Scientist: The target is arsenate reductase: MSKDDKTAGKTSGDPSAQGTLFHNPRCSKSRGALELLTERGVRPEIVRYLDQPPKPAELREILRLLGLPARSLLRTGEAEYRDLKLDDPSLDDDALIEAMSRHPRLIERPIFVRGDRAVIGRPPERVLELLTPKG

The starting minibinder is: GEEEEERREMRREIERLLRRLRRLLARARSERIRRQLRWDIKSLESYLENEEFRSAFDRSDLRDVKEDIAELAEAVANQ

Modelled complex:
Amino acid sequence: MSKDDKTAGKTSGDPSAQGTLFHNPRCSKSRGALELLTERGVRPEIVRYLDQPPKPAELREILRLLGLPARSLLRTGEAEYRDLKLDDPSLDDDALIEAMSRHPRLIERPIFVRGDRAVIGRPPERVLELLTPKG
Amino acid sequence: GEEEEERREMRREIERLLRRLRRLLARARSERIRRQLRWDIKSLESYLENEEFRSAFDRSDLRDVKEDIAELAEAVANQ
């Protein structure tokens, strides 16, 4: 069975064509990333991850696309980081992912996912990398 | 009470940081630096002007602004 790749990816409603922004509207970098994307005519699907935390499987996929270990996604300045003792180097990626899913304030933001690529928008301009072809 | 005192301290700190950001913006020449300063300024202005924004803005968000100020102040000094 052949897959027809002529999806509605050219419409503003196709998440893979426009991308997904994991967004905190109180964060200046998250708003900056959205502003830069909007200026370029890109309207990503917005995920307010503090209200709807990503499940562990979703975080694993995000980390795979980022090409980063789970520890690199942690906001170490959060109280939960200290309270849960997440600085323990014996904690594996699964433990850190579970912690981030249960305590989404731990998740670094913004994250822009588009197709098979992802970046952390720090600085916000990094989201523009995903608007150009690979390579 | 304790909550009200904390709110007053937060507001004073926000106002101080906002003045600092505006002074940096007045000296910044790079458009990239100026945009980052404006994004942070807008966050703090929103805190002062918008109750819904203020009620959700927390110490984690404030820490991000403080970190930005430290980095941007250094960038402006070295421009």

All structures and binding outcomes here are computed predictions, unconfirmed by measurement.

The first candidate combines F53M in helix 3 and S60E in helix 4. Binder Phe53 rests against target Arg26, and Ser60 hydrogen-bonds to target Arg75 and Glu78. What is the expected outcome?

Colleague: Much weaker predicted binding, so the start remains the reference. Met53 still meets target Arg26, but Glu60 loses serine's hydrogen bonds and the binder shifts. Glutamate may be repelled by target Glu78, though either change could be responsible.

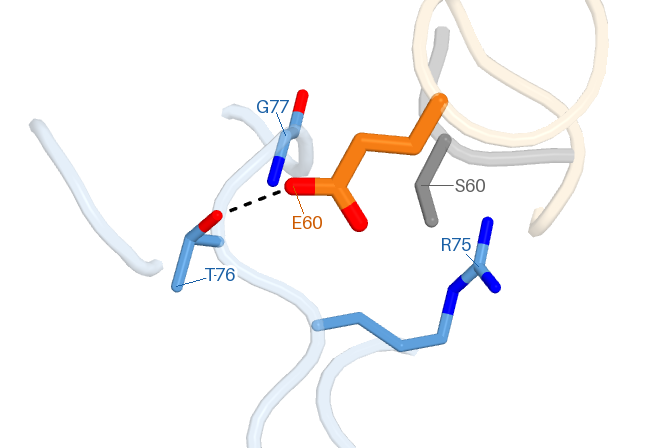
S60E near target Arg75, Thr76 and Gly77 (blue), old side chain gray and new orange, with the old binder overlaid on the new pose. Dashes in these pictures mark polar contacts in a single prediction; the text goes by what most predictions agree on, which may be fewer bonds.

Scientist: Binder Ser43, in helix 2, hydrogen-bonds to target Arg31. Should I prioritize S43L?

Colleague: Yes, predicted binding rises, and this becomes the reference. Leucine nestles against target Arg26, Ser28 and Arg31, probably covering the arginines' nonpolar stems, while binder Ser46 picks up a hydrogen bond to Arg31.

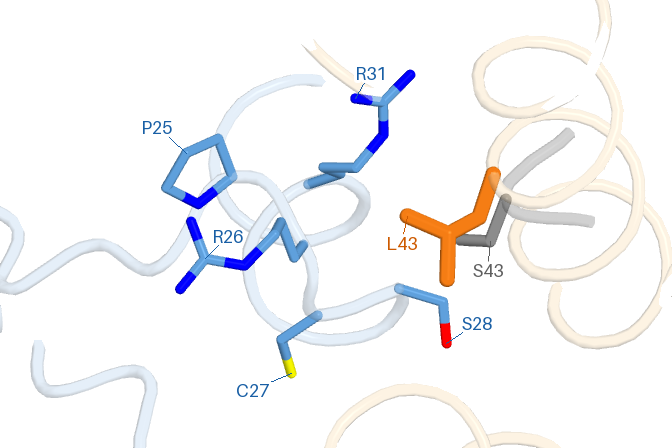
S43L beside target Arg26, Ser28 and Arg31.

Scientist: Binder Arg35, in helix 2, touches target Leu36 and pairs with Glu39; binder Ser60 hydrogen-bonds to target Glu78. Would you keep R35W with S60G?

Colleague: Drop it; modelled binding suffers badly. No reliable bound arrangement emerges, so contacts cannot explain it. Losing a salt bridge or loosening helix 4 with glycine could each contribute.

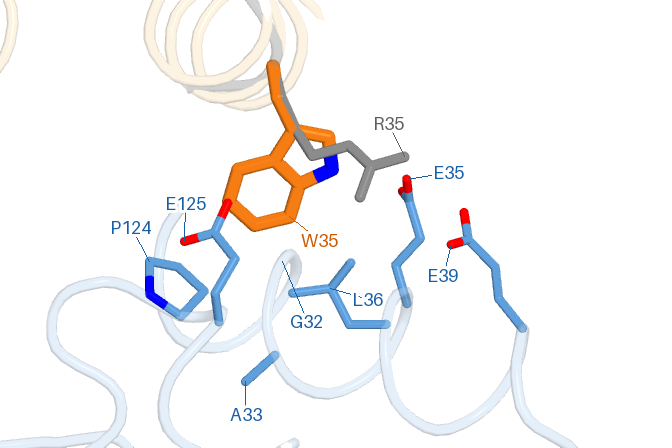
R35W overlaid on the earlier pose, near target Glu35, Leu36 and Glu39.

Scientist: Phe57, in a binder loop, leans on target Arg26. What should I expect from F57L?

Colleague: Diminished predicted binding. Leucine only grazes Arg26, which also loses its contacts with binder Ala56 and its salt bridge to binder Asp61. The flat ring probably helps hold that arginine in place.

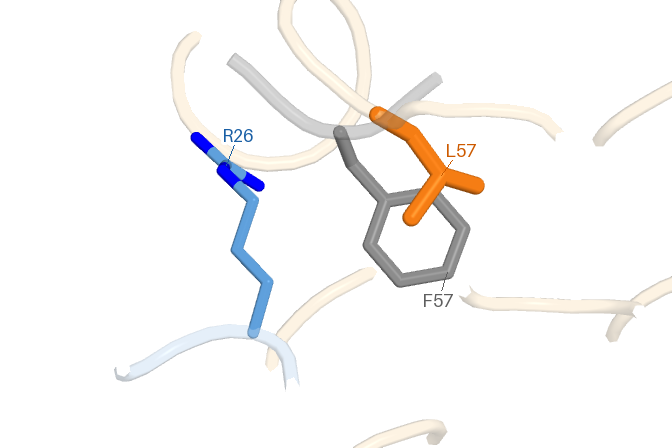
F57L beside target Arg26.

Scientist: Binder Leu43 covers target Arg26, Ser28 and Arg31, and the binder's loop residue Asp58 pairs with target Arg105. Is L43I with D58H a priority?

Colleague: Not particularly; predicted binding is about the same, so the reference stays. Isoleucine covers the same patch plus target Cys27, and histidine lies against Arg105, perhaps offsetting the lost salt bridge.

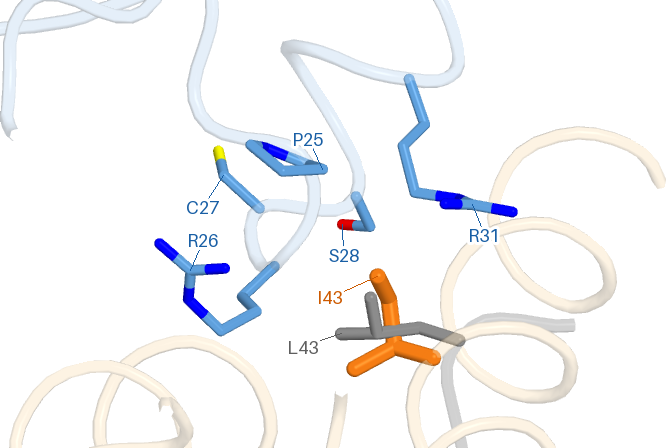
L43I beside target Arg26, Cys27, Ser28 and Arg31.

Scientist: At that same patch, would you keep or drop L43H?

Colleague: Drop it; computed binding falls sharply. Histidine hydrogen-bonds to target Ser28 but leaves both arginines, the binder shifts, and its Phe57 comes off target Arg26. A polar ring seems a poor fit here.

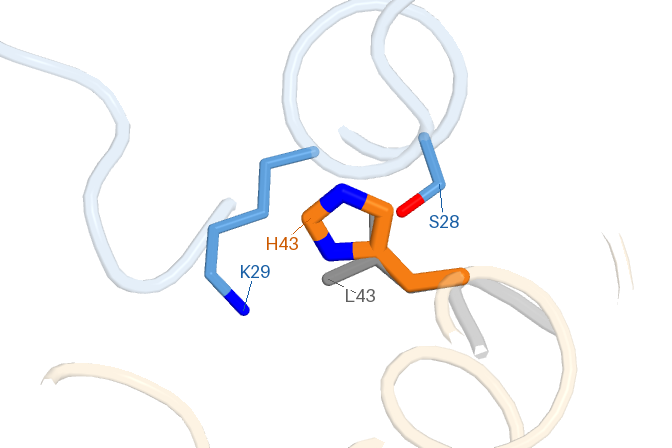
L43H near target Ser28 and Lys29, with the old binder overlaid on the new pose.

Scientist: What is expected from F57E with D58E, replacing the loop's ring on target Arg26 and its aspartate paired with target Arg105?

Colleague: Greatly diminished predicted binding. Both glutamates touch Arg26, but neither forms a salt bridge, and binder Phe53 loses its contact there. Negative charge apparently cannot replace the ring, although the changes are not separated.

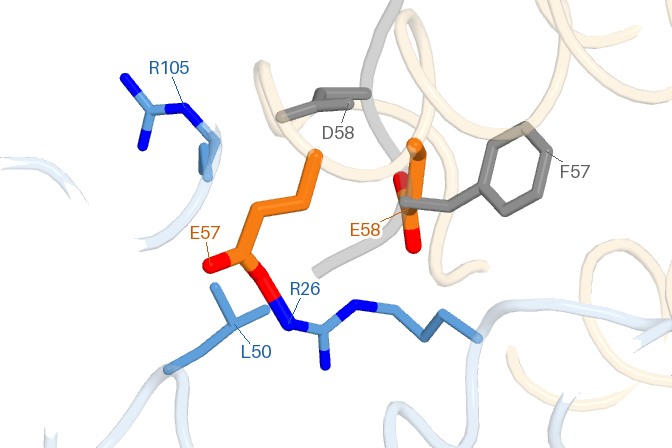
F57E and D58E near target Arg26, Leu50 and Arg105.

Scientist: Binder Arg35 pairs with target Glu39, and binder Phe53 meets target Arg26. Should I prioritize R35L with F53Y?

Colleague: No, predicted binding drops steeply. Leucine cannot form the salt bridge, and tyrosine leaves Arg26, merely brushing target Pro25 and Arg31. The missing charge, the added hydroxyl or both may matter.

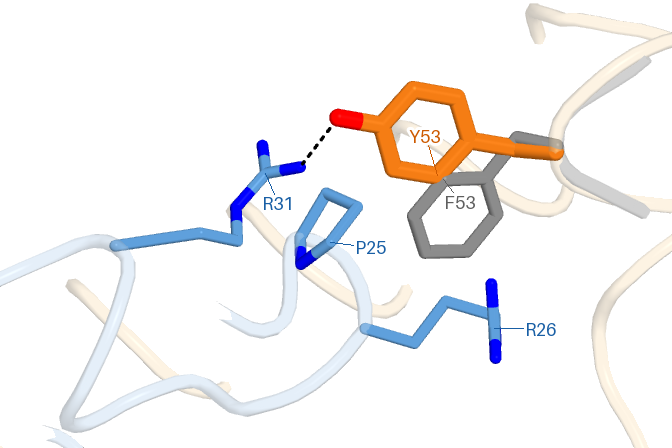
F53Y near target Pro25, Arg26 and Arg31.

Scientist: Binder Arg63, in helix 4, bonds to the target's Gly77 backbone and pairs with its Glu78, but sits near its like-charged Arg75. Would you keep R63Y?

Colleague: Drop it; modelled binding suffers. Tyrosine simply rests on Gly77. The lost polar interactions probably outweigh any relief from repulsion.

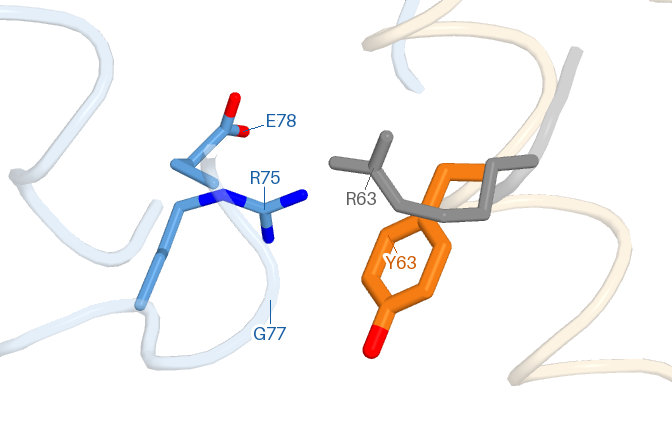
R63Y beside target Arg75, Gly77 and Glu78.

Scientist: In binder helix 2, Leu37 makes no lasting target contact and Asp40 hydrogen-bonds to target Ser28. What should L37I with D40N do?

Colleague: Binding is expected to stay similar, so neither carries forward. Ile37 stays out of steady contact, and Asn40 keeps the hydrogen bond, which apparently needs no charge.

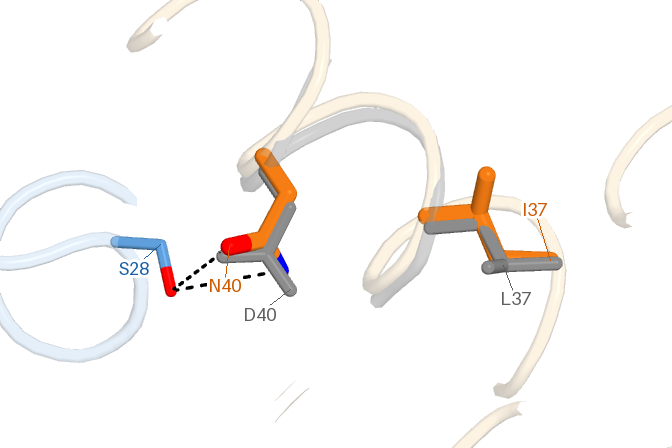
D40N and L37I with target Ser28.

Scientist: Does L43N deserve priority, replacing the leucine against target Arg26, Ser28 and Arg31?

Colleague: No, predicted binding falls. Asparagine bonds to the Arg26 backbone and touches Ser28, but loses Arg31. As with histidine, a hydrogen bond seems worth less here than nonpolar coverage.

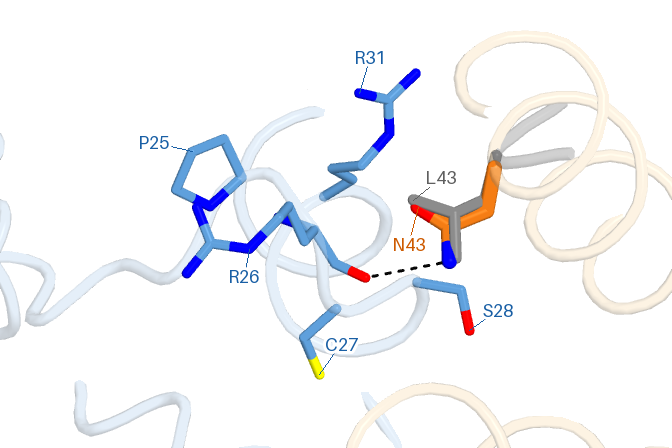
L43N beside target Arg26, Ser28 and Arg31.

Scientist: Binder Asp64, in helix 4, forms salt bridges with target Arg75 and Arg109. Keep D64N or drop it?

Colleague: Either way; computed binding hardly shifts, and the reference keeps aspartate. Asparagine hydrogen-bonds to Arg75, suggesting a neutral polar group suffices.

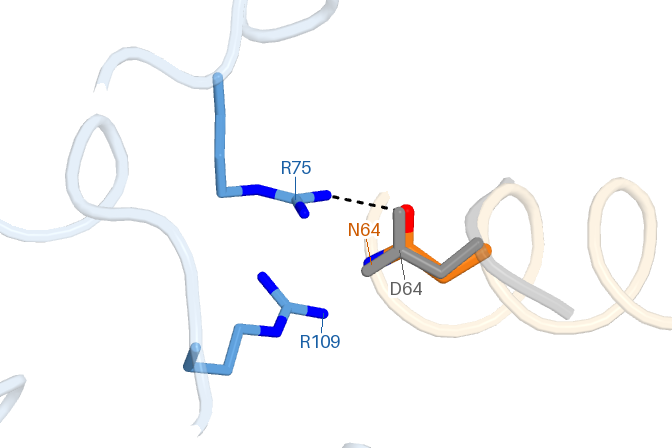
D64N beside target Arg75 and Arg109.

Scientist: Binder Arg32, in helix 2, just brushes target Glu125. What is the expected outcome of R32E?

Colleague: Essentially unchanged predicted binding, so arginine stays. Glutamate also only skims Glu125, probably too loosely for charge reversal to matter.

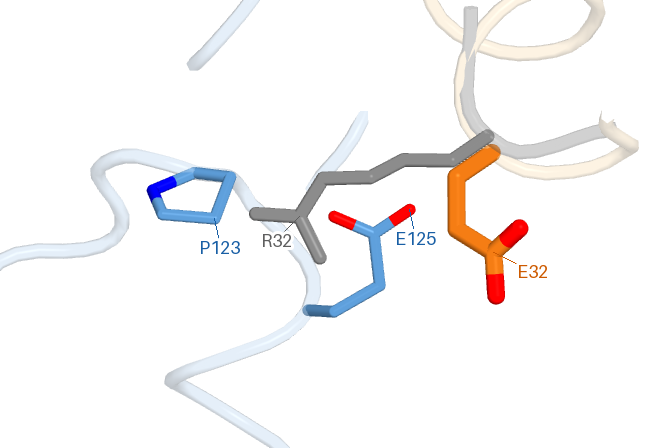
R32E near target Pro123 and Glu125.

Scientist: Also in binder helix 2, Gln36 grazes target Pro123 and Glu125, while Ser46 hydrogen-bonds to target Arg31. Should I prioritize Q36H with S46D?

Colleague: Yes, predicted binding rises, making this the reference. His36 lies against target Pro124 and hydrogen-bonds to Glu125, and Asp46 forms a salt bridge with Arg31, though binder Leu43 loses target Ser28. The gain could come from the ring's fit, the charge pair or both.

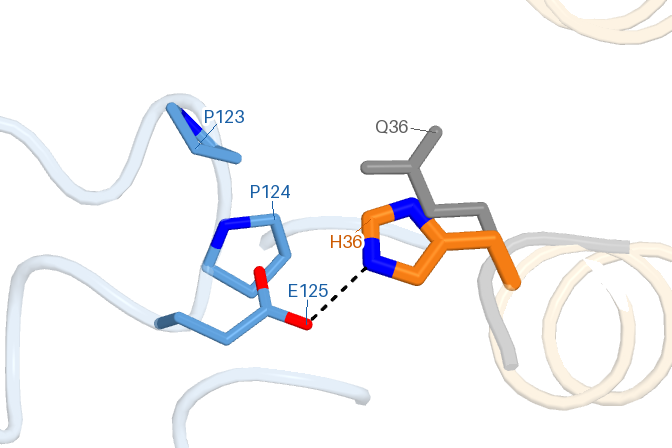
Q36H beside target Pro123, Pro124 and Glu125.

Scientist: Binder Asp40 still hydrogen-bonds to target Ser28. Would you keep D40N alone?

Colleague: Either way; modelled binding holds level, and the reference stands. Asparagine again preserves the bond, which likely explains the tolerance.

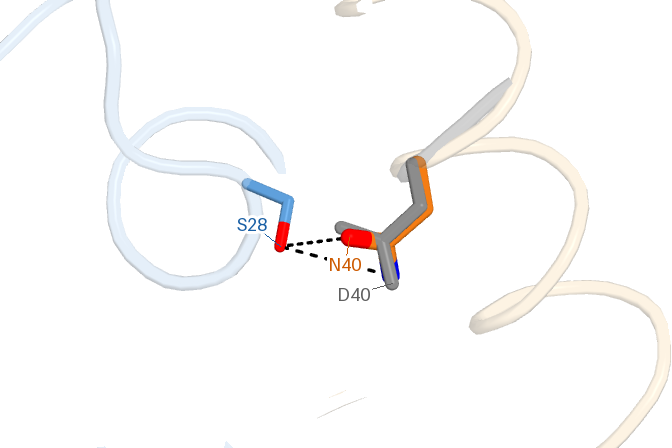
D40N beside target Ser28.

Scientist: Binder Glu67, in helix 4, has no consistent target partner. What do you expect from E67N?

Colleague: Little difference in predicted binding, so it is not adopted. Asparagine finds no partner either. Binder Arg63 loses its salt bridge to target Glu78, suggesting that bridge alone is dispensable.

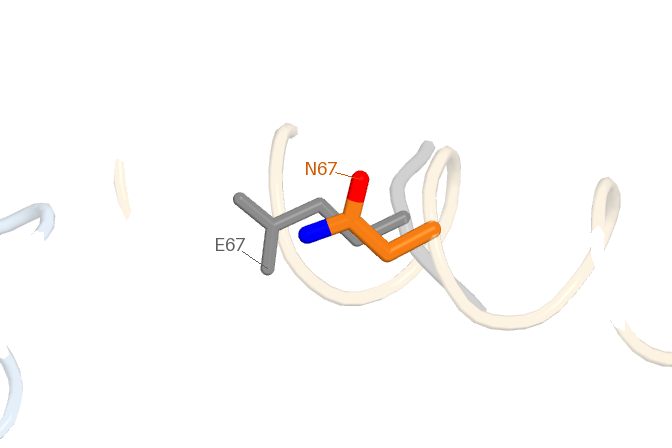
E67N, with no target residue close enough to draw.

Scientist: Which design comes out best overall?

Colleague: The one carrying Q36H, S43L and S46D, predicted to bind far better than the start: GEEEEERREMRREIERLLRRLRRLLARARSERIRRHLRWDIKLLEDYLENEEFRSAFDRSDLRDVKEDIAELAEAVANQ

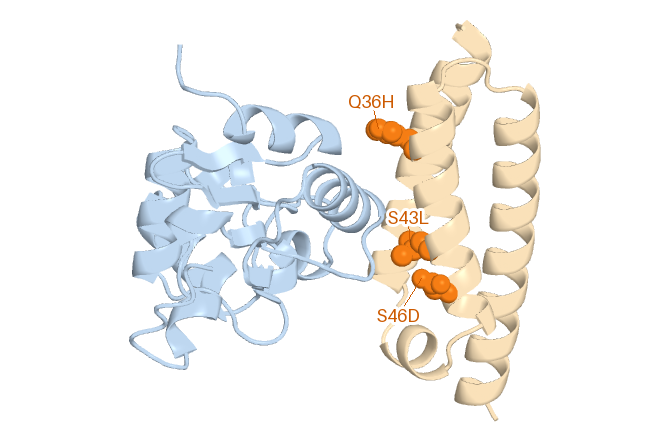
The final complex, target pale blue and binder pale orange, with side chains that differ from the start as orange spheres.

Scientist: What does this target want from a binder?

Colleague: The predictions favor nonpolar cover around target Arg26 and Arg31: leucine, or probably isoleucine, at binder position 43, and phenylalanine at 57. They also favor arginine at 63, and histidine at 36 together with aspartate at 46. Binder Arg35, Phe53 and Ser60 look worth preserving, though they were only changed in pairs.

Binder Trp39 sits against target Gly32, Glu35, Leu36 and Pro124, while binder Asp61 and Asp68 pair with target Arg26 and Lys29, but their importance is untested. Binder positions 40 and 64 accept a neutral hydrogen-bonding side chain, and 32 and 67 tolerate the changes tried.

The predictions argue against histidine or asparagine at 43, tyrosine at 63, and giving up the aromatic ring at 57, even for an acid that might seem to suit this arginine-rich surface.